The target is a [ribosomal protein bS18]-alanine N-acetyltransferase from the candidate division Zixibacteria, possibly just one domain of it, and the binder is a 74-residue minibinder. All structures and binding outcomes here are computed, not measured.

Target: MNGLKIRPMHESDLAEIVQIEKETYSDPWSERMFLEHLNSPSSLDLVLEREGVIGFACTTVITGYMLAIDNFTIRKEERRKRWGASFLSRLIDAGRELKVTNFTLEVRESNLPAIRLYEKFRFKVCGRRKGYYHSPEEDALIMTREE

Starting design: MEEKTKVFRFYINGKEVEVEVDPSVSPSTFPALLFQFFKDDPENEEAFLELAEEFGGVPEEFVEFFRRFFRRRR

Here is the predicted structure of the unmutated complex.
């Protein structure tokens, strides 16, 4: 790990996180949404860091039942794919330590790079929510990994 | 090739929502699916409980979590 660090998210990270979020998505979370998630007692929020924040994950955990990846974002495409796998592996390990039996997420059906990454980690499409995303409108695929 | 999904229709905030689910998923997946369907609609507990029964029920601890989660995510 050449200077790569995965650590808990802190409120002081939010300005940088919000900037990355806005650069990545057409329907970004607001700073308020990140702050509310961070302050939730059921959250497990992590930052991927190498000379600054290069990615982040906001997750909801029900100990013994599930870990939901509510937001999973990597800054650069080529590095995101490589660092994305390392980061996702750490989230899976964290969920397993908390005895979850299922991992779940939603993803735009057009986001093929993300879908391929999740499939590599044994996530499978198990559902679809019509018109879930906006700007543009698009279905969400629901993907799960069972333990 | 036959269609392999089950379609649920219910109301969230007065608007009909359609969700497609692979009927072959194991029971251990049902709480995660319910979470994804209702995480953004904290006032739709009735639809959540109705769909949970359709899936054959979920653990009471998970239901209590959802009630607390819905109240906190408003």
């Amino acid at each position: 790990m050449n200077g790569l660090k995965i650590r808990p998210m802190h409120e002081s990270d939010l300005a940088e996180i919000v900037q990355i979020e806005k650069e990545t998505y057409s329907d970004p979370w607001s700073e308020r949404m990140f702050l509310e998630h961070l302050n939730s007692p059921s959250s497990l929020d992590l930052v991927l860091e190498r000379e600054g924040v290069i990615g982040f994950a906001c997750t909801t955990v029900i100990t013994g039942y599930m870990l939901a990846i509510d937001n999973f974002t990597i800054r650069k495409e080529e590095r995101r794919k490589r660092w994305g796998a390392s980061f996702l592996s750490r989230l899976i390990d964290a969920g397993r330590e908390l005895k979850v039996t299922n991992f779940t997420l939603e993803v735009r059906e057009s986001n093929l790079p993300a879908i391929r990454l999740y499939e590599k980690f044994r996530f499978k499409v198990c559902g679809r929510r019509k018109g879930y995303y906006h700007s543009p409108e698009e279905d969400a695929l629901i993907m799960t990994r069972e333990e | 090739m036959e269609e392999k999904t089950k379609v649920f229709r219910f109301y969230i905030n007065g608007k009909e929502v359609e969700v497609e689910v692979d009927p072959s998923v194991s029971p251990s997946t049902f709480p995660a699916l319910l979470f994804q369907f209702f995480k953004d609609d904290p006032e739709n507990e009735e639809a959540f409980l109705e769909l949970a029964e359709e899936f054959g029920g979920v653990p009471e601890e998970f239901v209590e979590f959802f009630r607390r989660f819905f109240r906190r995510r408003r």

The binder's second strand and the following loop pair their backbone with the target's Lys130, Arg128 and Cys126. Its first helix lies across the target's strands, from Thr60 to Glu146, and its third helix touches the target's Pro41, Ile62 and Tyr65. Each trial mutates the current lead, initially this design, and is judged against it.

Trial 1. What happens when the binder takes Q36M, E61Q, F65Y and F66Y?

Prediction: Computed binding goes down, with no reliable pose. Binder Gln36, in the first helix, hydrogen-bonded to the target's Thr104, a role methionine fills poorly. The other mutations alter the third helix, where positions 61 and 65 also touched the target, so the cause is not isolated.

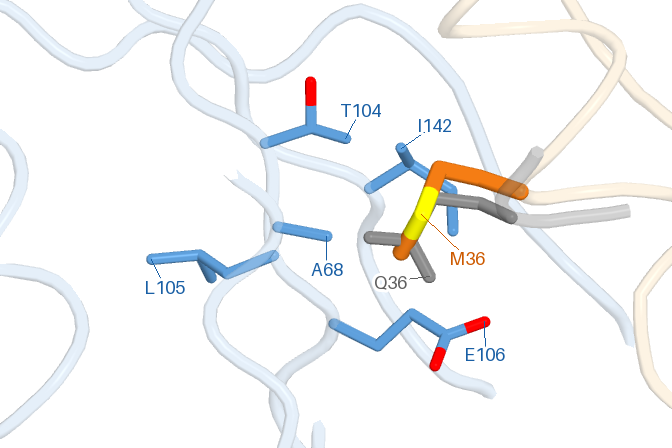
Q36M near the target's Thr104 and Glu106, with the old side chain gray, the new one orange and target residues blue. Dashes in these pictures mark polar contacts in a single prediction; the text counts only contacts that most of the models share.

Trial 2. How do Q36N and R73Y fare?

Prediction: The variant is expected to be a weaker binder and has no dependable placement. Asparagine keeps glutamine's amide but may be too short to reach the target's Thr104. Binder Arg73, near the chain's end, had no lasting contact.

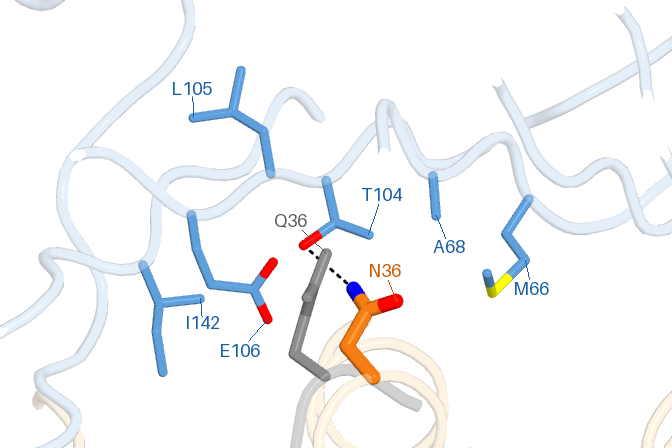
Q36N beside the target's Thr104, Glu106 and Ile142.

Trial 3. What does T29L do alone?

Prediction: It is predicted to bind worse, and the pose becomes uncertain. Binder Thr29, in the first helix, hydrogen-bonded to the target's Asn102 and Glu146 while resting against Thr144. Leucine is larger and has no hydroxyl, which probably suits this polar spot badly.

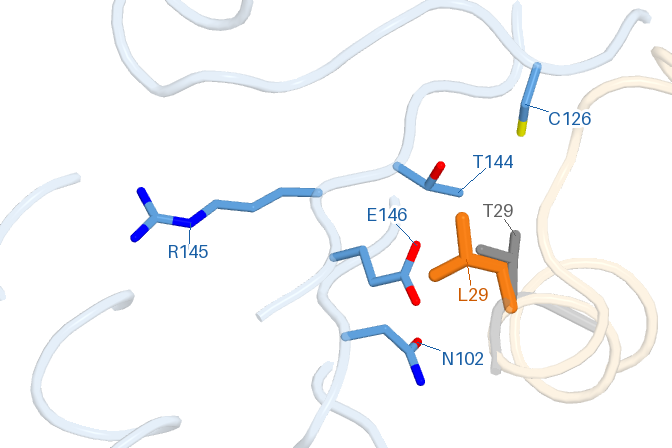
T29L among the target's Asn102, Thr144 and Glu146.

Trial 4. What follows from F35M and F37W in the first helix?

Prediction: Computed binding falls, leaving no clear pose. Binder Phe35 covered the target's Thr60, Met66 and Ala68, where flexible methionine may fit less snugly. Binder Phe37 lay against the target's Ile142, where tryptophan may be too bulky.

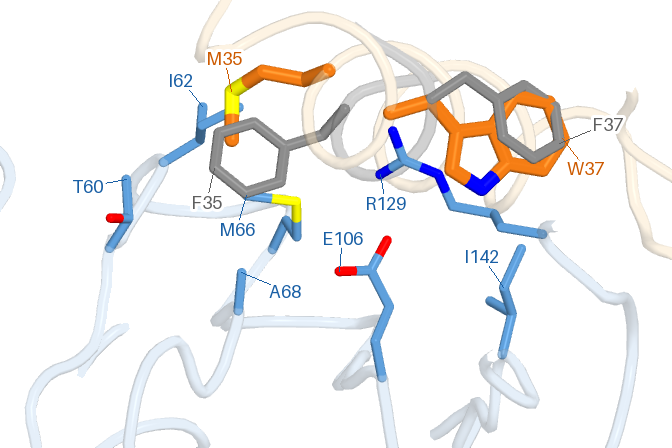
F35M and F37W with the target's Thr60, Met66, Ala68 and Ile142.

Trial 5. How does the combination Y11R, Q36E, F37T and F65L compare?

Prediction: A weaker binder is expected, with no settled position. Glutamate at binder position 36 might be repelled by the target's neighboring Glu106. The binder also loses the rings that met the target's Ile142 and Ile62, while its Tyr11 made no regular contact.

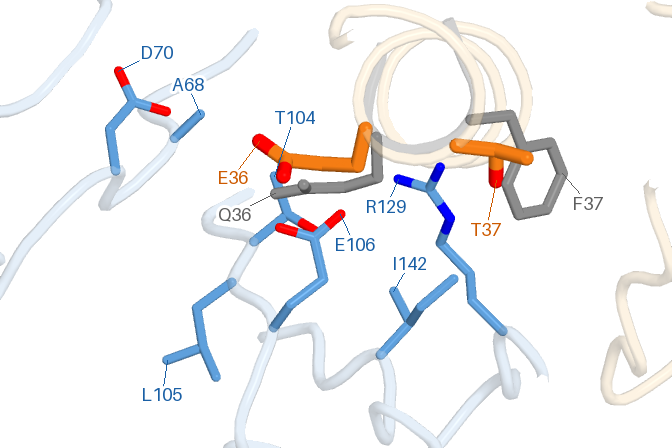
Q36E and F37T near the target's Glu106, Arg129 and Ile142.

Trial 6. What is the effect of L33F, P59L, E61D and R73Y?

Prediction: This design is predicted to bind worse and cannot be placed reliably. A ring may crowd the spot where binder Leu33 met the target's Cys126, and aspartate shortens the side chain that reached the target's Tyr65. Binder Pro59 and Arg73 were loop residues without stable contacts.

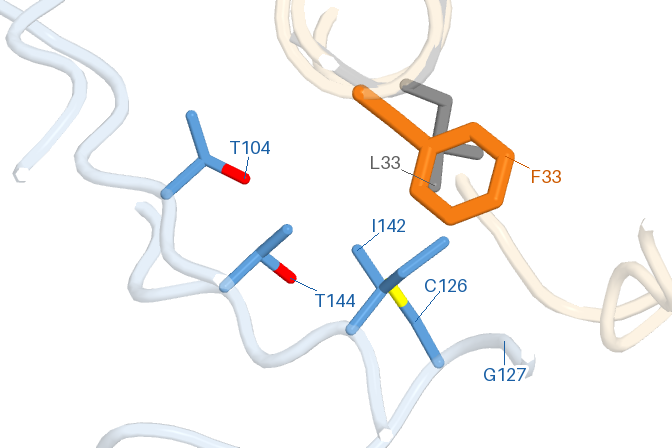
L33F beside the target's Cys126, Ile142 and Thr144.

Trial 7. What comes of L51V in the second helix?

Prediction: Computed binding goes up, and this variant becomes the current lead. Neither leucine nor valine consistently touches the target, so contacts do not explain the gain. An effect on the binder's own packing is possible.

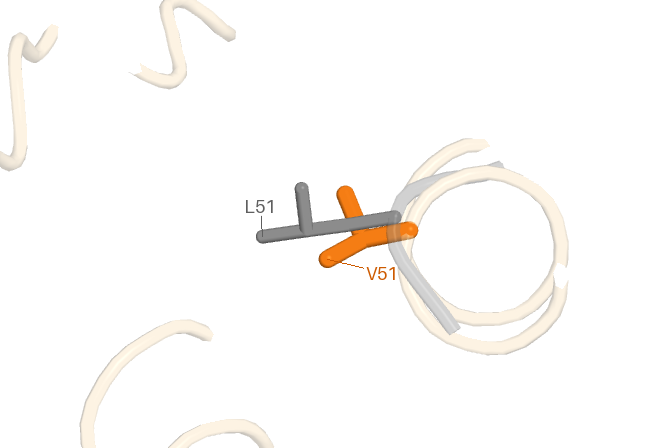
L51V, with no target residue close enough to draw.

Trial 8. How does the binder respond to T29S and F62Y?

Prediction: It is predicted to bind much worse, without a trustworthy pose. Serine keeps a hydroxyl for the target's Glu146 but lacks the methyl that may pack against Thr144. Tyrosine adds polarity where binder Phe62 met the target's Ile62. Either could be responsible.

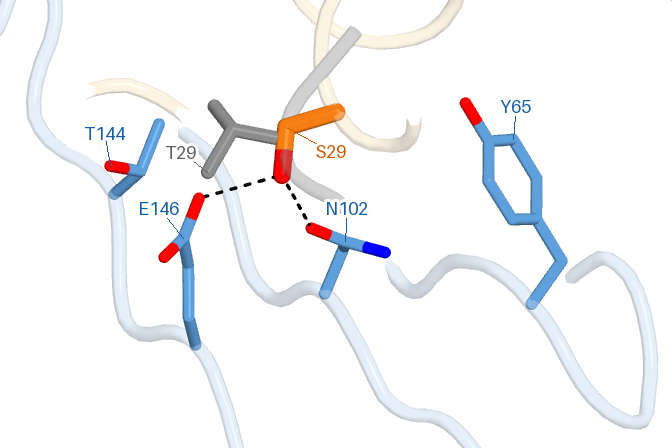
T29S near the target's Asn102, Thr144 and Glu146.

Trial 9. What do V19A, A32Q, L33R and R72K do together?

Prediction: Computed binding drops sharply, and no pose is dependable. Binder Ala32 sat against the target's Thr104, perhaps leaving no room for glutamine, and L33R brings charge toward the target's nonpolar Cys126 and Ile142. V19A trims a contact with the target's Arg129, while binder Arg72 only grazed its Pro41.

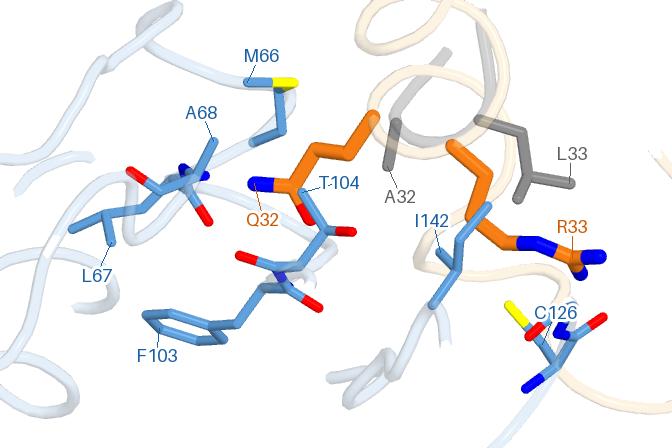
A32Q and L33R, overlaid on the earlier design's pose, near the target's Thr104, Cys126 and Ile142.

Trial 10. What does F69Y do in the third helix?

Prediction: A weaker binder is expected, and its placement is uncertain. Binder Phe69 has no persistent target contact in the current lead, so the contacts leave the cost of the added hydroxyl unexplained.

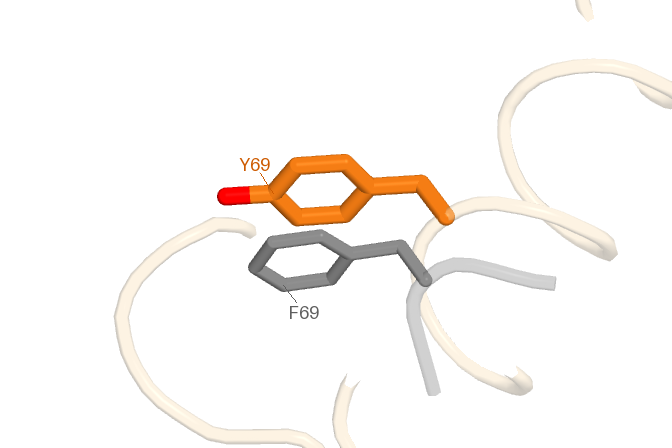
F69Y, with no target residue within drawing range.

Trial 11. How do V17Q, F35Q, K39Y and R72I turn out?

Prediction: The variant is predicted to bind far worse, with no reliable pose. F35Q puts a polar group on the target's largely nonpolar Met66 and Ala68 patch, and K39Y removes the charge that paired with its Glu106. These seem likelier causes than binder positions 17 and 72, which only brushed the target.

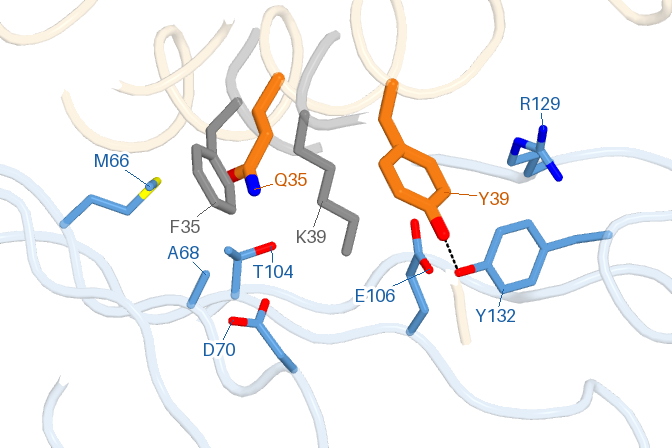
F35Q and K39Y with the target's Met66, Ala68, Asp70 and Glu106.

Trial 12. What results from S26H and F35T?

Prediction: Computed binding goes down steeply, and the pose is unresolved. Binder Ser26, in a loop, hydrogen-bonded to the target's Glu146, where histidine may not fit. Threonine is probably too small to cover the patch beneath binder Phe35.

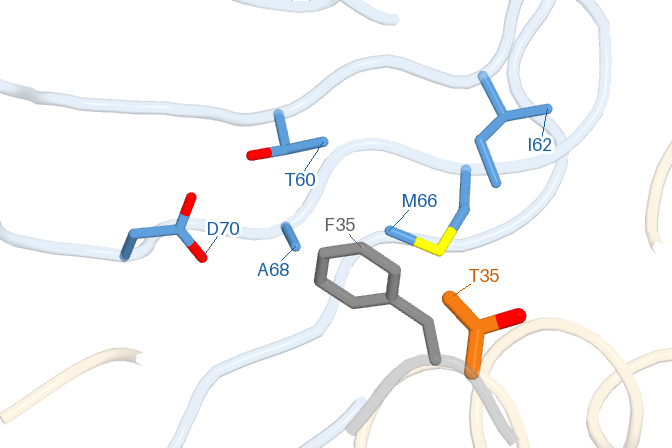
F35T facing the target's Thr60, Met66 and Ala68.

Trial 13. What happens with V25I, E50R, F62V and F65K?

Prediction: This variant is expected to be a much stronger binder and becomes the current lead. Binder Ile25 packs against the target's Cys126, which valine only grazed. Binder Val62 meets the target's Tyr65, whereas phenylalanine met its Ile62. Binder Lys65 keeps a contact with the target's Ile62, adds Gly64, and hydrogen-bonds to the backbone of Thr63. Binder Arg50 stays off the interface.

Binder Ser28 and Ala32 also gain backbone hydrogen bonds with the target's Tyr65, although binder Gln36 loses its bonds to Thr104 and Arg129. Replacing the third-helix rings may let the binder settle around that tyrosine, but no single mutation can be credited.

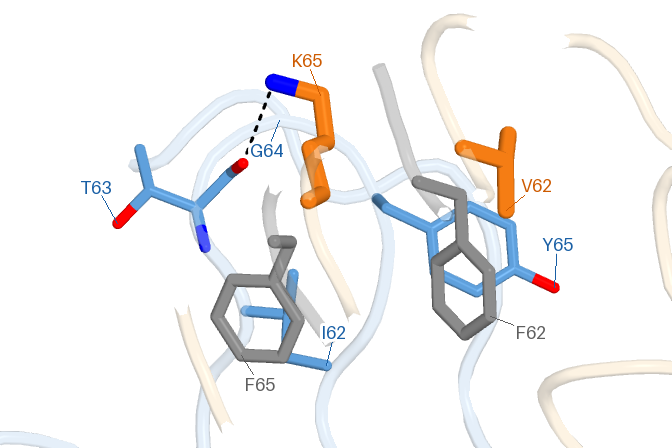
F65K and F62V near the target's Ile62, Thr63, Gly64 and Tyr65, with the old binder overlaid on the new pose.

Trial 14. How do V19D and A32V compare with the current lead?

Prediction: Computed binding falls a long way. Binder Asp19 lies against the target's Arg129, binder Val32 adds the target's Asn102 to alanine's contacts, and binder Gln36 regains its hydrogen bonds. However, the backbone bond from position 32 to the target's Tyr65 disappears. Valine may be too bulky there, or aspartate may unsettle the binder's strand.

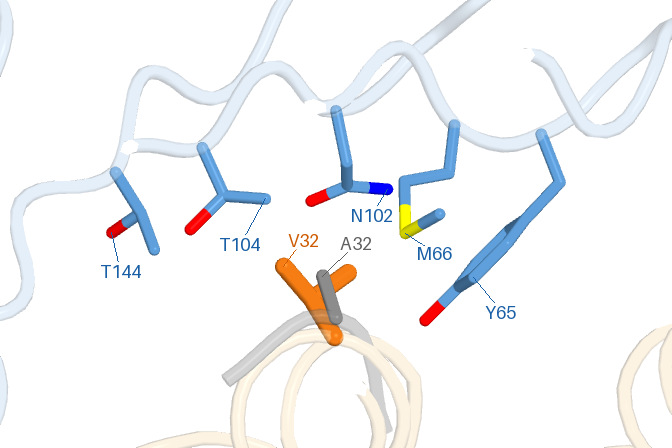
A32V among the target's Tyr65, Met66, Asn102 and Thr104.

Trial 15. What do D22E, A32V, F35G and F69H produce?

Prediction: A far weaker binder is expected, with no credible pose. Glycine removes the binder's Phe35 ring and may loosen the helix, while valine again enlarges position 32. Also altered are binder Asp22, paired by backbone with the target's Cys126, and binder Phe69, which in the current lead touches the target's Ser42, Thr60 and Ile62.

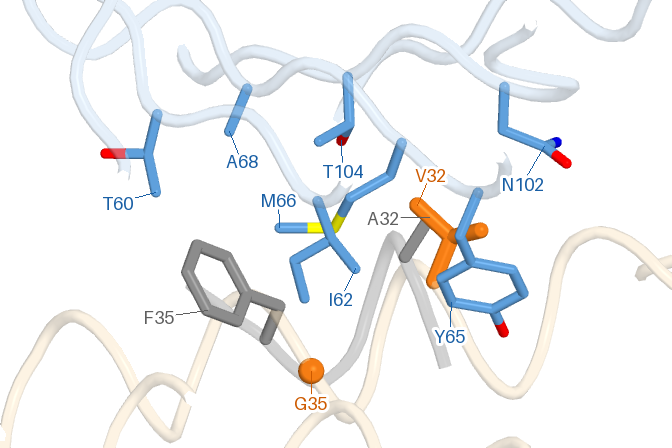
A32V and F35G near the target's Thr60, Tyr65, Met66 and Ala68.

Trial 16. What does S28T do in the loop before the first helix?

Prediction: Computed binding is about the same, and the current lead stays. Threonine keeps the backbone bond with the target's Tyr65 and adds a hydrogen bond to its Glu146, while binder Gln36 recovers its bonds. The extra bonds bring no evident gain.

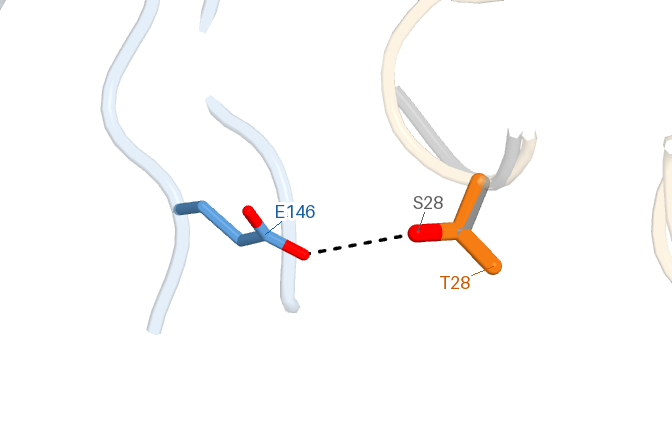
S28T beside the target's Glu146.

Trial 17. What is the result of P31A, K65L, R71A and R73M?

Prediction: The design is predicted to bind worse. Alanine only skims the target's Tyr65, which binder Pro31 packed against. Binder Leu65 touches the target's Ile62 and Tyr65 but cannot replace lysine's bond to the Thr63 backbone. R73M gives up a bond to the target's Ser40, and position 71 makes no contact either way. These losses plausibly add up.

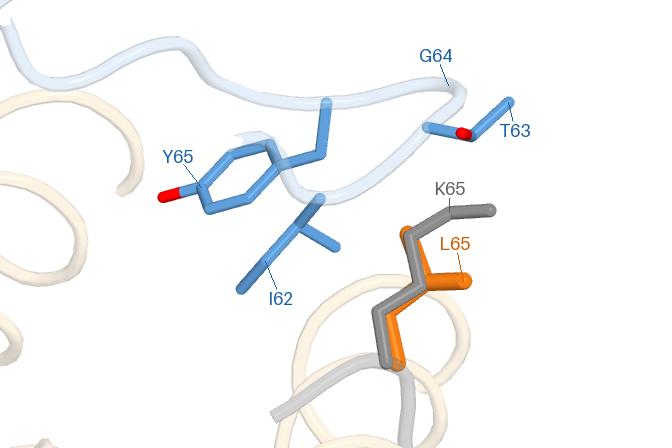
K65L near the target's Ile62, Thr63, Gly64 and Tyr65.

Trial 18. How do E18L, V19L, T29N and K39M perform?

Prediction: Computed binding goes down substantially. Binder Asn29 keeps threonine's bonds to the target's Asn102 and Glu146 but loses the packing on Thr144. Methionine cannot form binder Lys39's salt bridge with the target's Asp70. Both losses may matter, since strand positions 18 and 19 touch only lightly before and after.

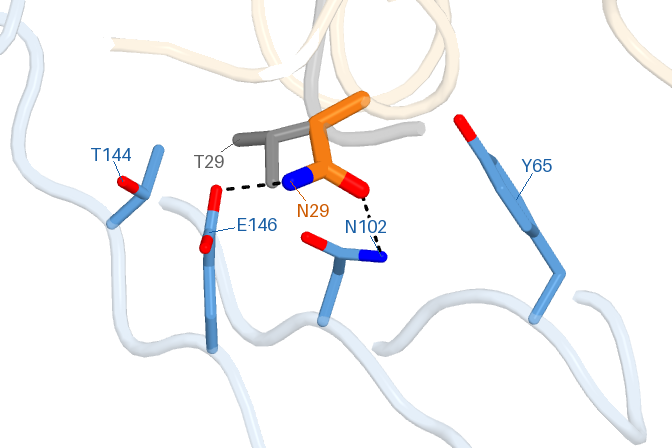
T29N with the target's Asn102, Thr144 and Glu146.

Trial 19. What happens when F37V is paired with F69Y?

Prediction: The variant is predicted to bind better and becomes the current lead. Valine touches the target's Arg129 and Ile142 more lightly than binder Phe37 did, while binder Gln36 gains packing on the target's Thr104 and Leu105, perhaps because the helix sits closer. Binder Tyr69 keeps phenylalanine's contacts with the target's Ser42, Thr60 and Ile62. F69Y alone lowered computed binding in trial 10, so its effect may depend on the surrounding mutations, or F37V may carry the gain.

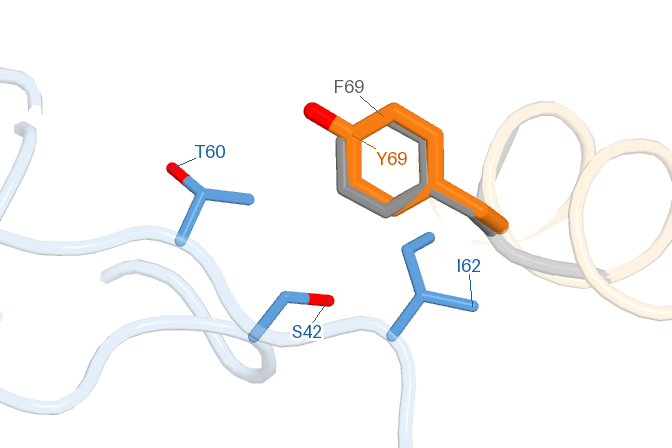
F69Y against the target's Ser42, Thr60 and Ile62.

The best design overall is the one from trial 19, carrying V25I, F37V, E50R, L51V, F62V, F65K and F69Y. It is predicted to bind far better than the starting design, with a confidently modelled interface.

Final design: MEEKTKVFRFYINGKEVEVEVDPSISPSTFPALLFQVFKDDPENEEAFLRVAEEFGGVPEEVVEKFRRYFRRRR

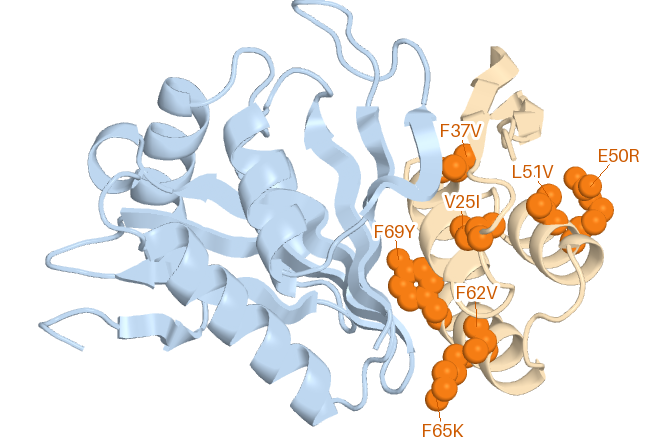
The whole final complex, with the target pale blue, the binder pale orange and side chains that differ from the start as orange spheres.

Against this target, the predictions favor a binder whose Glu20 and Asp22 pair by backbone with the target's Arg128 and Cys126, with nonpolar Ile25 and Leu33 also covering that cysteine. In the first helix they favor Thr29 for both bonding and packing at the target's Asn102, Glu146 and Thr144, a small Ala32 by its Tyr65, an aromatic Phe35 over its Met66 and Ala68, Gln36 by its Thr104, and a positive Lys39 for its Asp70. The smaller valine serves at position 37. In the third helix they favor compact Val62 against the target's Tyr65, Lys65 reaching the Thr63 backbone, and a ring at position 69 over Ile62.

The predictions disfavor leucine at binder position 29. Less certainly, because the mutations came in groups, they argue against enlarging position 32, replacing the ring at 35 or the glutamine at 36, and removing the charge at 39.